# Fitting a nanobody to a BrnT family toxin

The surface this nanobody covers on a BrnT family toxin consists of helical stretches rich in acidic side chains, the short loop between them, and a neighboring patch of strands and loop carrying both hydrophobic and polar groups.

Target sequence: MEFEWDPAKDALNIEKHGIAFEDAEDVFADPERLAEDSTKPEFGEERRRAIGRLGPNVVTVVFTDRNGRRRIISARRADKHERARYDERSETPT

Starting nanobody: QVQLQESGGGLVQAGGSLRLSCTVSGRLFRSSAIGWFRQAAGKGREFVAAMFWSVDSAYHTDSVKGRFTISKDSAKNTMYLQMNSLKPEDTAVYYCAHRRFGFDITSEGAYENWGQGTQVTVSS

A model of the two together, with the target as the first chain:
């Protein structure tokens, strides 16, 4: 999988959330990750959300796929609700 | 592994200034943050200031805002803490520390690698 992002958004994400998009790629290597549709009408594009591990942390990554590339839009620590859903899935393998 | 070494501590009169340096060796990540903590005799370590390695954003605890400034020189792999208008209550051992991800930047427990510390003593 080839990743891309806006460098200005990457810098803002480091400032706001403490996570660089390059580091956030590891969430997609997590076989236990959750995937959700995150598209909203005001975005004007299809967006998805992955909830997965980044080292010892659970992180939520917003992304879109186009032209065979994955564009990272934001990455932040999972909230309590997202983390609880991640932990529940890990306890009940499919 | 990241290793850190502080320097620049010493004895200074109240109202004076001192600049601490933290030299970093090893691999830093784009998400990395470097923080300064201090520990007064008989007390726990408390957060002073931190800065992200890849961007210019910085954070200072309220008691040092306007007096202390954190900065970096990426070419020298060095983080600085400029301390102005020093007070006797600033007396402590100052530590620099590294964490790979920048969330929880004020939390001592989130930092993975620590320097040996440098003593700052402010006399009245």
């Amino acid at each position: 999988m080839e990743f891309e992002w806006d460098p200005a958004k990457d810098a803002l994400n480091i400032e706001k959330h403490g996570i660089a998009f390059e580091d956030a790629e590891d969430v997609f290597a997590d076989p236990e990750r959750l995937a959700e549709d995150s598209t909203k009408p005001e975005f004007g594009e299809e967006r998805r959300r992955a909830i997965g591990r980044l080292g010892p942390n659970v992180v939520t990554v917003v992304f879109t796929d186009r032209n065979g590339r994955r564009r990272i839009i934001s990455a932040r620590r999972a909230d309590k609700h997202e983390r609880a859903r991640y932990d529940e899935r890990s306890e009940t393998p499919t | 592994q990241v290793q850190l070494q502080e320097s620049g501590g010493g004895l200074v009169q109240a109202g004076g200034s001192l600049r601490l340096s933290c030299t970093v060796s090893g691999r830093l990540f784009r998400s990395s943050a470097i923080g300064w903590f201090r520990q007064a005799a008989g007390k726990g370590r408390e957060f002073v200031a931190a800065m992200f390695w890849s961007v210019d954003s910085a954070y200072h605890t309220d008691s040092v805002k306007g007096r202390f400034t954190i900065s970096k020189d990426s070419a020298k792999n060095t983080m600085y803490l400029q301390m102005n208008s020093l007070k006797p209550e600033d007396t402590a051992v100052y530590y620099c520390a590294h964490r790979r991800f920048g969330f929880d930047i004020t939390s001592e427990g989130a930092y993975e690698n620590w320097g040996q510390g440098t003593q700052v003593t402010v006399s009245s």

Structures and outcomes here are all computed, so every shift in binding is a prediction rather than a measurement. Residues are numbered sequentially along each chain, without an antibody numbering scheme. The binder's three variable loops are CDR1, CDR2 and CDR3. Each variant is built from and compared with the current lead, the best design so far.

## 1. S31T

Problem: What does adding a methyl group in CDR1, through S31T, do?

Solution: Predicted binding is far weaker. Binder S31 hydrogen-bonds to target D23 and the backbone of target A20, whereas the variant has no reliable placement. Threonine keeps the hydroxyl, so its extra bulk probably crowds a close fit.

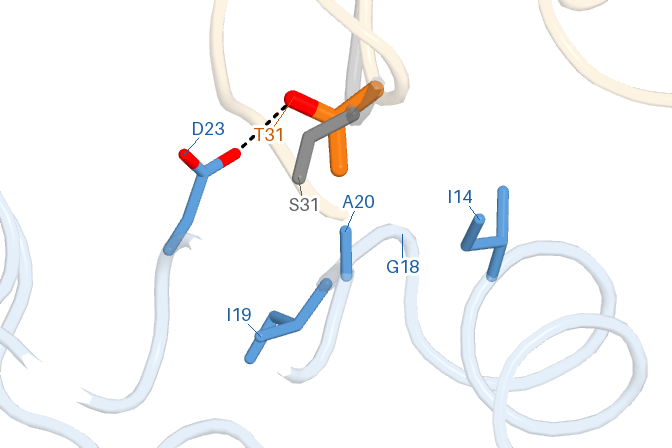
S31T beside target I19, A20 and D23, with the old side chain gray, the new one orange and target residues blue. Only one of the repeated predictions is pictured each time, with dashes for its possible hydrogen bonds; the discussion ignores those that don't recur across predictions.

## 2. F29K, R30Y, S31H, G102Y

Problem: How do F29K, R30Y and S31H in CDR1 fare alongside G102Y in CDR3?

Solution: The variant is far inferior by the score, with no trustworthy bound structure. The changes put at risk binder R30's salt bridge to target D10, S31's hydrogen bonds and G102's backbone bond to target G18. No single change can take the blame.

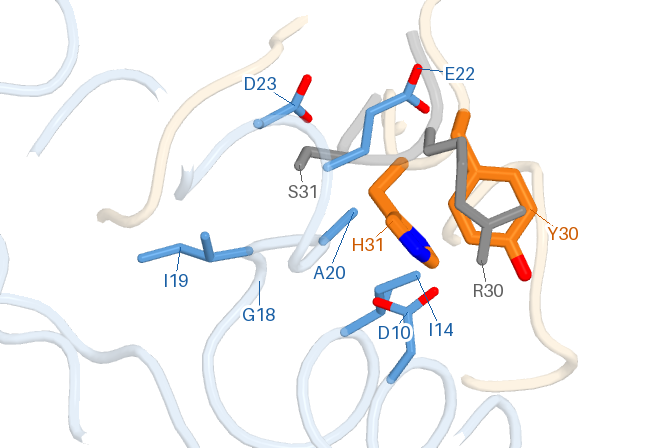
S31H and R30Y laid onto the earlier design's pose, near target D10, E22 and D23.

## 3. F29R

Problem: What happens when F29R trades a CDR1 ring for a positive charge?

Solution: This variant is predicted to bind far better and becomes the current lead. Phenylalanine only grazes target D23, while arginine lies against it and forms salt bridges with target D23 and D26, a plausible match for this acidic patch. Binder Y59 also gains a hydrogen bond to the backbone of target E15.

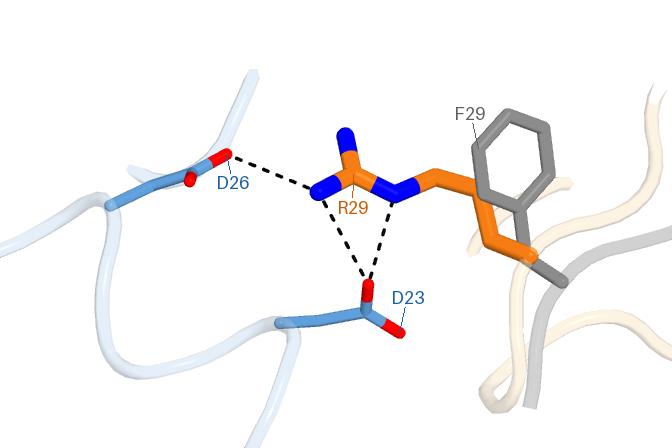
F29R with target D23 and D26.

## 4. I105L

Problem: Does moving a side-chain branch in CDR3 with I105L matter?

Solution: Predicted binding is about the same, and the current lead stays. Neither side chain touches the target consistently. Binder Y59 loses its bond to target E15 at no apparent cost.

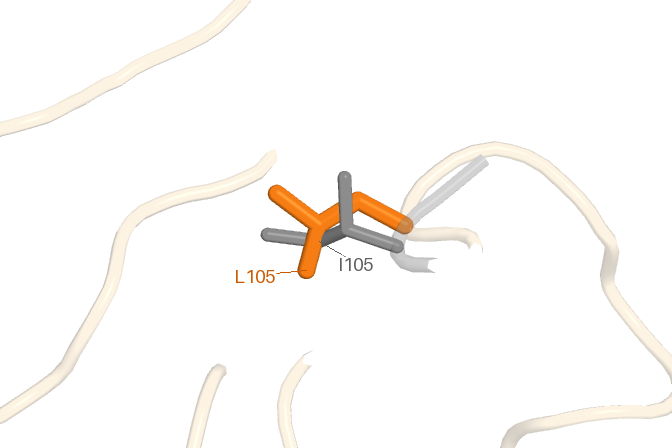
I105L, with no target residue near enough to draw.

## 5. V55I

Problem: What comes of one extra carbon in CDR2, through V55I?

Solution: The variant is superior by the score and is carried forward. Both side chains rest on target A11, I14 and E15, and isoleucine may cover this helical face more fully. Binder F103 gains contact with target G18 as F52 loses it, while binder Y59 and F101 lose their respective contacts with target E15 and D23.

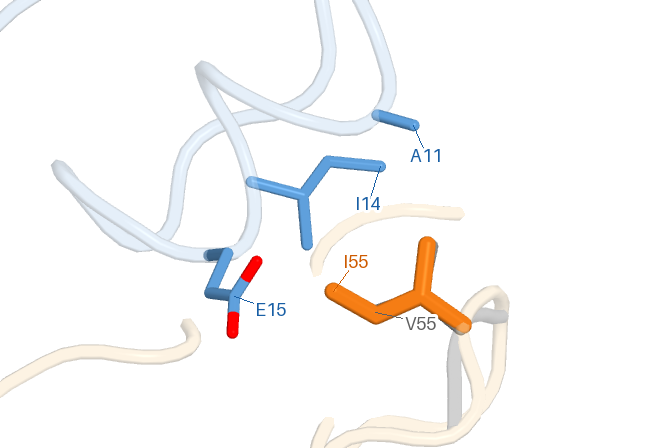
V55I with target A11, I14 and E15.

## 6. L28I, R29Q, R99Q, I105L

Problem: What follows from L28I and R29Q in CDR1, with R99Q and I105L in CDR3?

Solution: Predicted binding is stronger, and all four changes enter the current lead. Binder Q29 still leans on target D23 but lacks arginine's salt bridges, and the other three positions make no lasting contact before or after.

Binder R30 gains a salt bridge to target E22, and S31 now meets target I19. Meanwhile, binder D104 loses its bridge to target R77, and F103 leaves target G18. These mixed shifts do not clearly explain the gain.

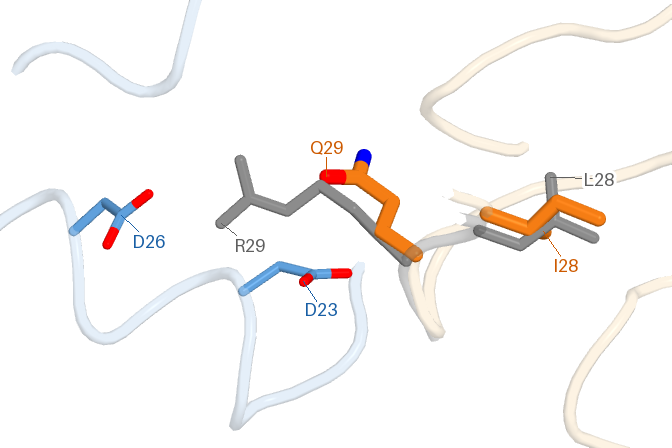
R29Q and L28I with target D23 and D26.

## 7. S54V, I55D, S57R, F103W

Problem: How do S54V, I55D and S57R in CDR2 combine with F103W in CDR3?

Solution: The variant is predicted to bind far worse and cannot be placed with confidence. In the current lead, binder S54 skims target I14, I55 and S57 engage the same helix, and F103 rests on target I19, N57 and R77. Aspartate near target E15 might be repelled, or tryptophan might be too large, but neither is tested alone.

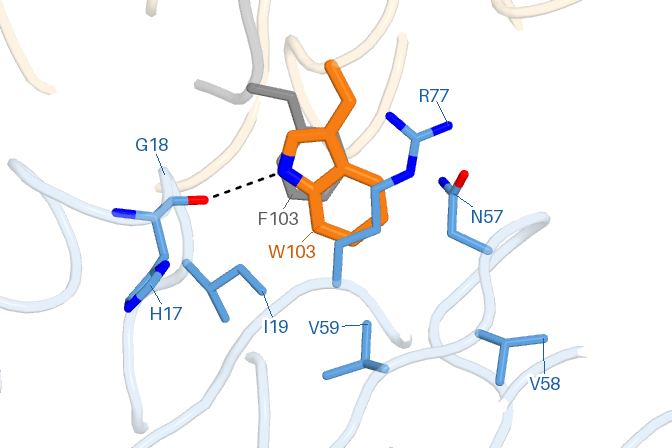
F103W with target residues including I19, N57 and R77.

## 8. S57K

Problem: What does a positive charge in CDR2, from S57K, do?

Solution: Predicted binding hardly moves, so serine stays. Lysine replaces a hydrogen bond to target E15 with a salt bridge. The cost of ordering and desolvating a long side chain may offset the attraction.

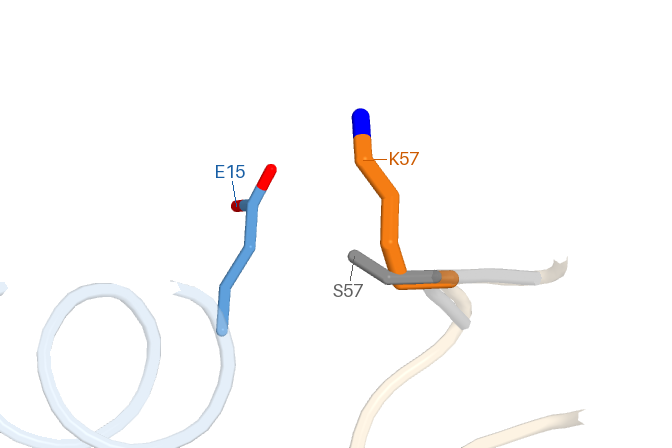
S57K with target E15.

## 9. F103P

Problem: How does CDR3 respond to proline, through F103P?

Solution: The variant is about level by the score and is not kept. Contact shifts from target I19, N57 and R77 to target K16, H17 and G18. Binder R100 also settles against target P56, and G102's backbone hydrogen-bonds to target R77. This rearrangement may compensate for the missing aromatic ring.

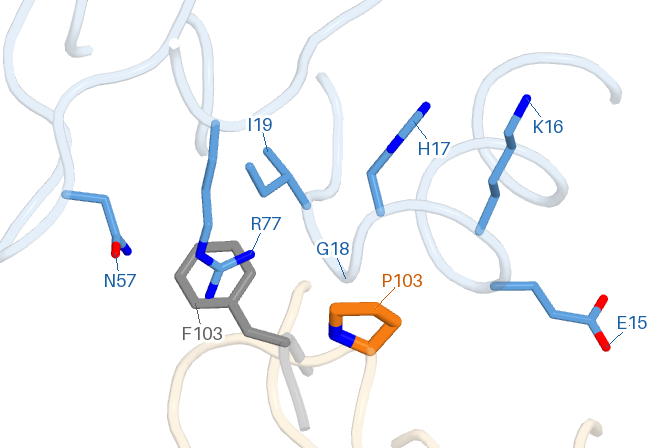
F103P with target K16, H17, G18, I19, N57 and R77.

## 10. F103A

Problem: What about alanine at the same position, F103A?

Solution: Predicted binding is weaker. Alanine only brushes target H17, G18 and R77. It seems to give up phenylalanine's packing without the substitute contacts that proline brings.

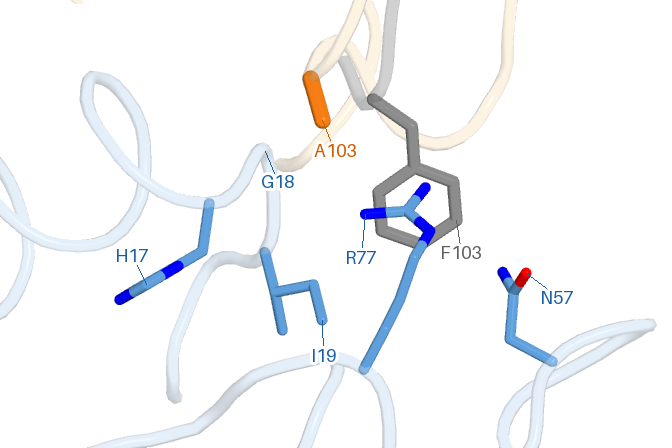
F103A with target H17, G18, I19, N57 and R77.

## 11. F101H

Problem: What happens when F101H exchanges one CDR3 ring for another?

Solution: The variant is predicted to bind much worse. Both rings sit against target L54, so the contacts alone do not explain it. The smaller, more polar histidine is probably a poorer partner for leucine.

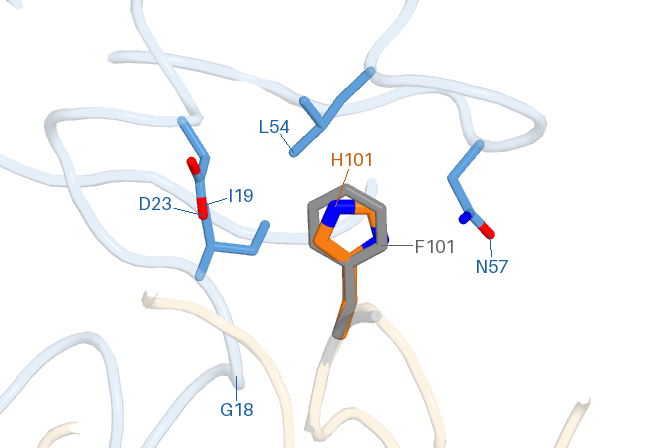
F101H with target I19, D23 and L54.

## 12. R100L

Problem: Does removing a CDR3 charge with R100L make a difference?

Solution: Predicted binding is essentially unchanged, and arginine stays. It only just reaches target G55 and P56, and leucine makes no stable contact, suggesting a peripheral position.

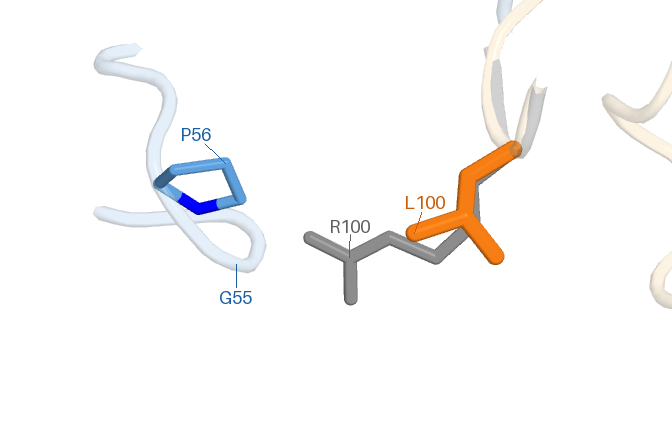
R100L with target G55 and P56.

## 13. Q29G, R30S, I55V, F103L

Problem: What results from smaller side chains across all three loops, with Q29G, R30S, I55V and F103L?

Solution: By the score, this variant is far inferior. Binder G29 loses touch with target D23, and S30 offers a hydrogen bond to target E22 in place of salt bridges to D10 and E22. Binder V55 and L103 keep their predecessors' partners, while F52, Y59 and F101 gain contacts. Undoing V55I may contribute, but the effects cannot be separated.

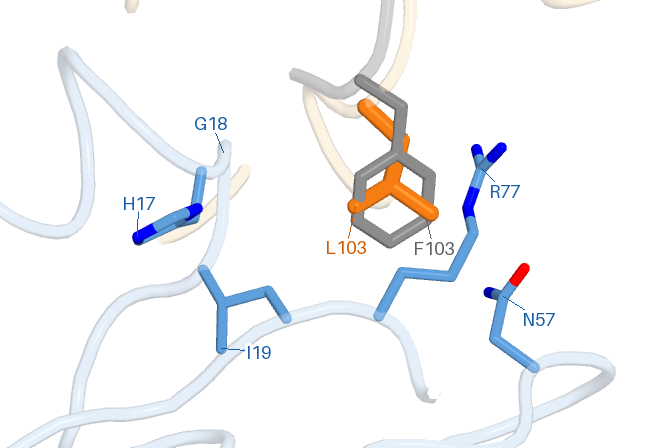
F103L with target I19, N57 and R77.

## 14. F103R

Problem: How does a positive charge in CDR3 fare, through F103R?

Solution: The variant is predicted to bind worse. Arginine keeps contact with target R77 but loses target I19 and N57, and binder S57 no longer presses against target E15. Lost packing and neighboring like charges are plausible causes.

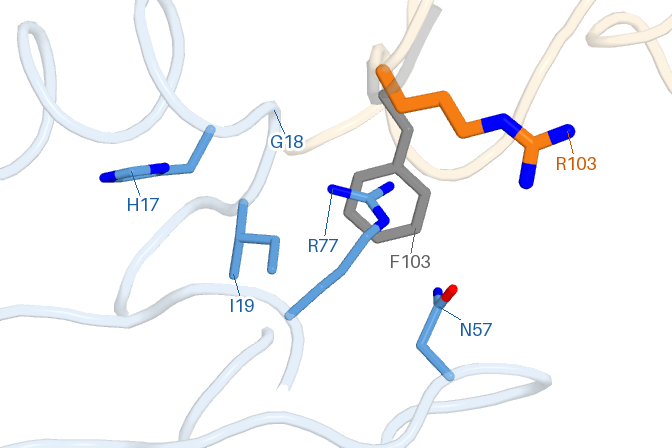
F103R with target I19, N57 and R77.

## 15. G102N

Problem: What if G102N gives this CDR3 position a side chain?

Solution: Predicted binding is much weaker. Glycine makes a backbone-to-backbone hydrogen bond with target G18, whereas asparagine merely lies against it. That close approach may depend on glycine's small size or flexibility.

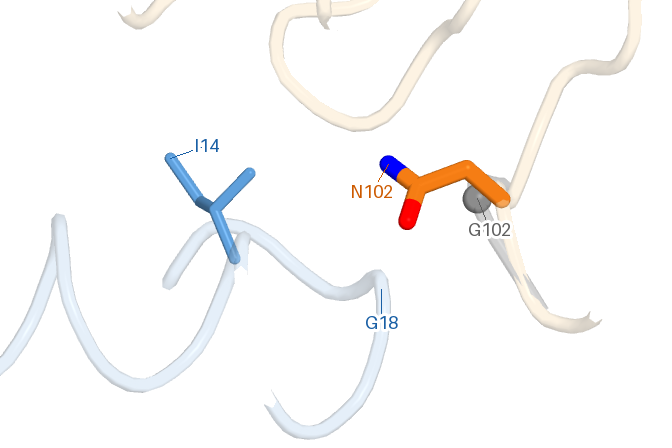
G102N with target I14 and G18.

## 16. S31T, F52Y, I55M, F103W

Problem: How do S31T, F52Y, I55M and F103W, spread over the three loops, behave together?

Solution: The variant is far inferior by the score, and no dependable complex emerges. In the current lead, binder F52 and I55 cover target I14 and E15, while S31 and F103 both meet target I19. S31T alone had a similar effect earlier and may suffice here, though the others could contribute.

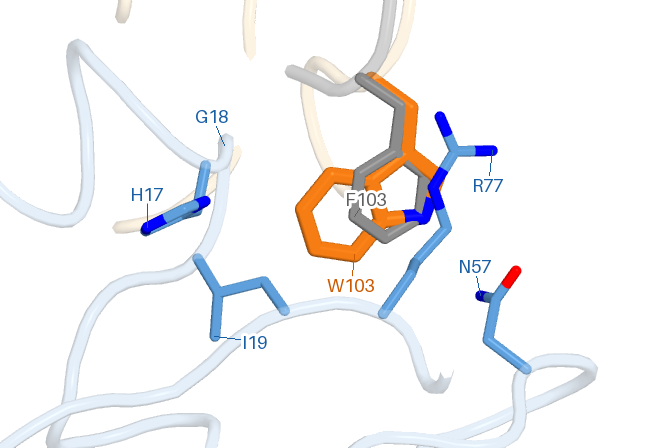
F103W laid onto the earlier design's pose, near target I19, N57 and R77.

## 17. R30A

Problem: What does shortening a CDR1 arginine with R30A do?

Solution: Predicted binding holds roughly steady, and the change is not adopted. The salt bridges to target D10 and E22 disappear, but alanine retains contact with target E22 and a backbone hydrogen bond to target D23. The bridges apparently add little overall.

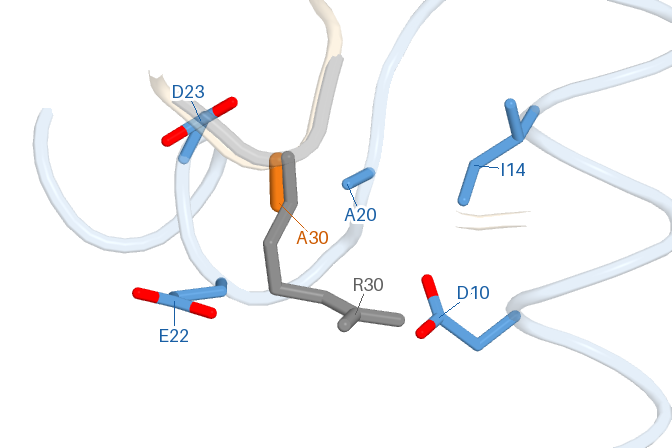
R30A with target D10, E22 and D23.

## 18. Y59R

Problem: What does arginine bring to CDR2 through Y59R?

Solution: The variant is comparable by the score, so tyrosine stays. A glancing contact with target E15 becomes a salt bridge, while binder S57 loses its packing there. The two effects may cancel.

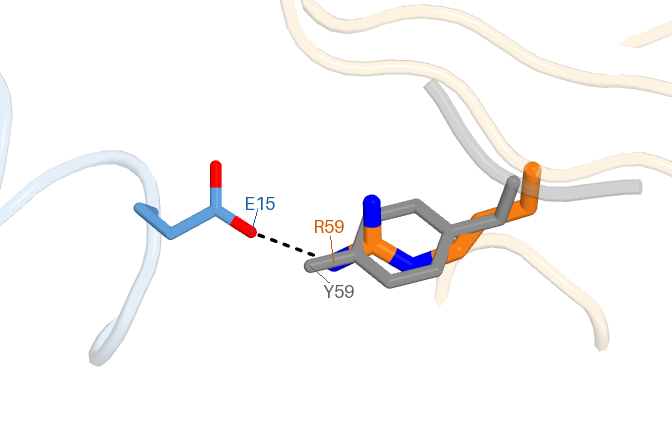
Y59R with target E15.

## What this target wants from a binder

The best design is variant 6, which is predicted to bind far better than the start and has a confidently modelled interface. Relative to the starting nanobody, it carries L28I, F29Q, V55I, R99Q and I105L.

Final sequence: QVQLQESGGGLVQAGGSLRLSCTVSGRIQRSSAIGWFRQAAGKGREFVAAMFWSIDSAYHTDSVKGRFTISKDSAKNTMYLQMNSLKPEDTAVYYCAHQRFGFDLTSEGAYENWGQGTQVTVSS

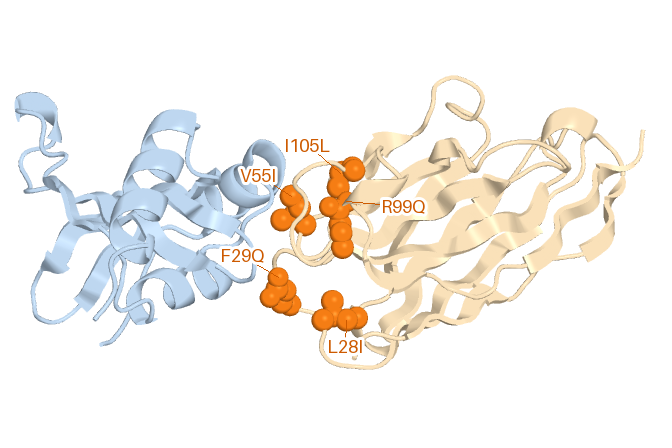
The final complex, with the target pale blue, the binder pale orange and side chains that differ from the start as orange spheres.

The predictions favor small binder residues against the target loop from G18 to A20: serine at 31 and glycine at 102, both hydrogen-bonding to its backbone. Around them, they favor hydrophobic cover, with binder I55 beside F52 on the target helix, F101 on target L54, and F103 across target I19, N57 and R77. Proline is tolerated at 103, with different contacts. At binder position 29, facing target D23, arginine is strongly preferred to phenylalanine, and glutamine serves as part of a combined change.

The predictions argue against extra bulk at binder positions 31 and 102, histidine at 101, and alanine or arginine at 103. Salt bridges alone are an unreliable guide on this acidic surface: adding them at binder 57 or 59, or removing them at 30, leaves predicted binding about the same.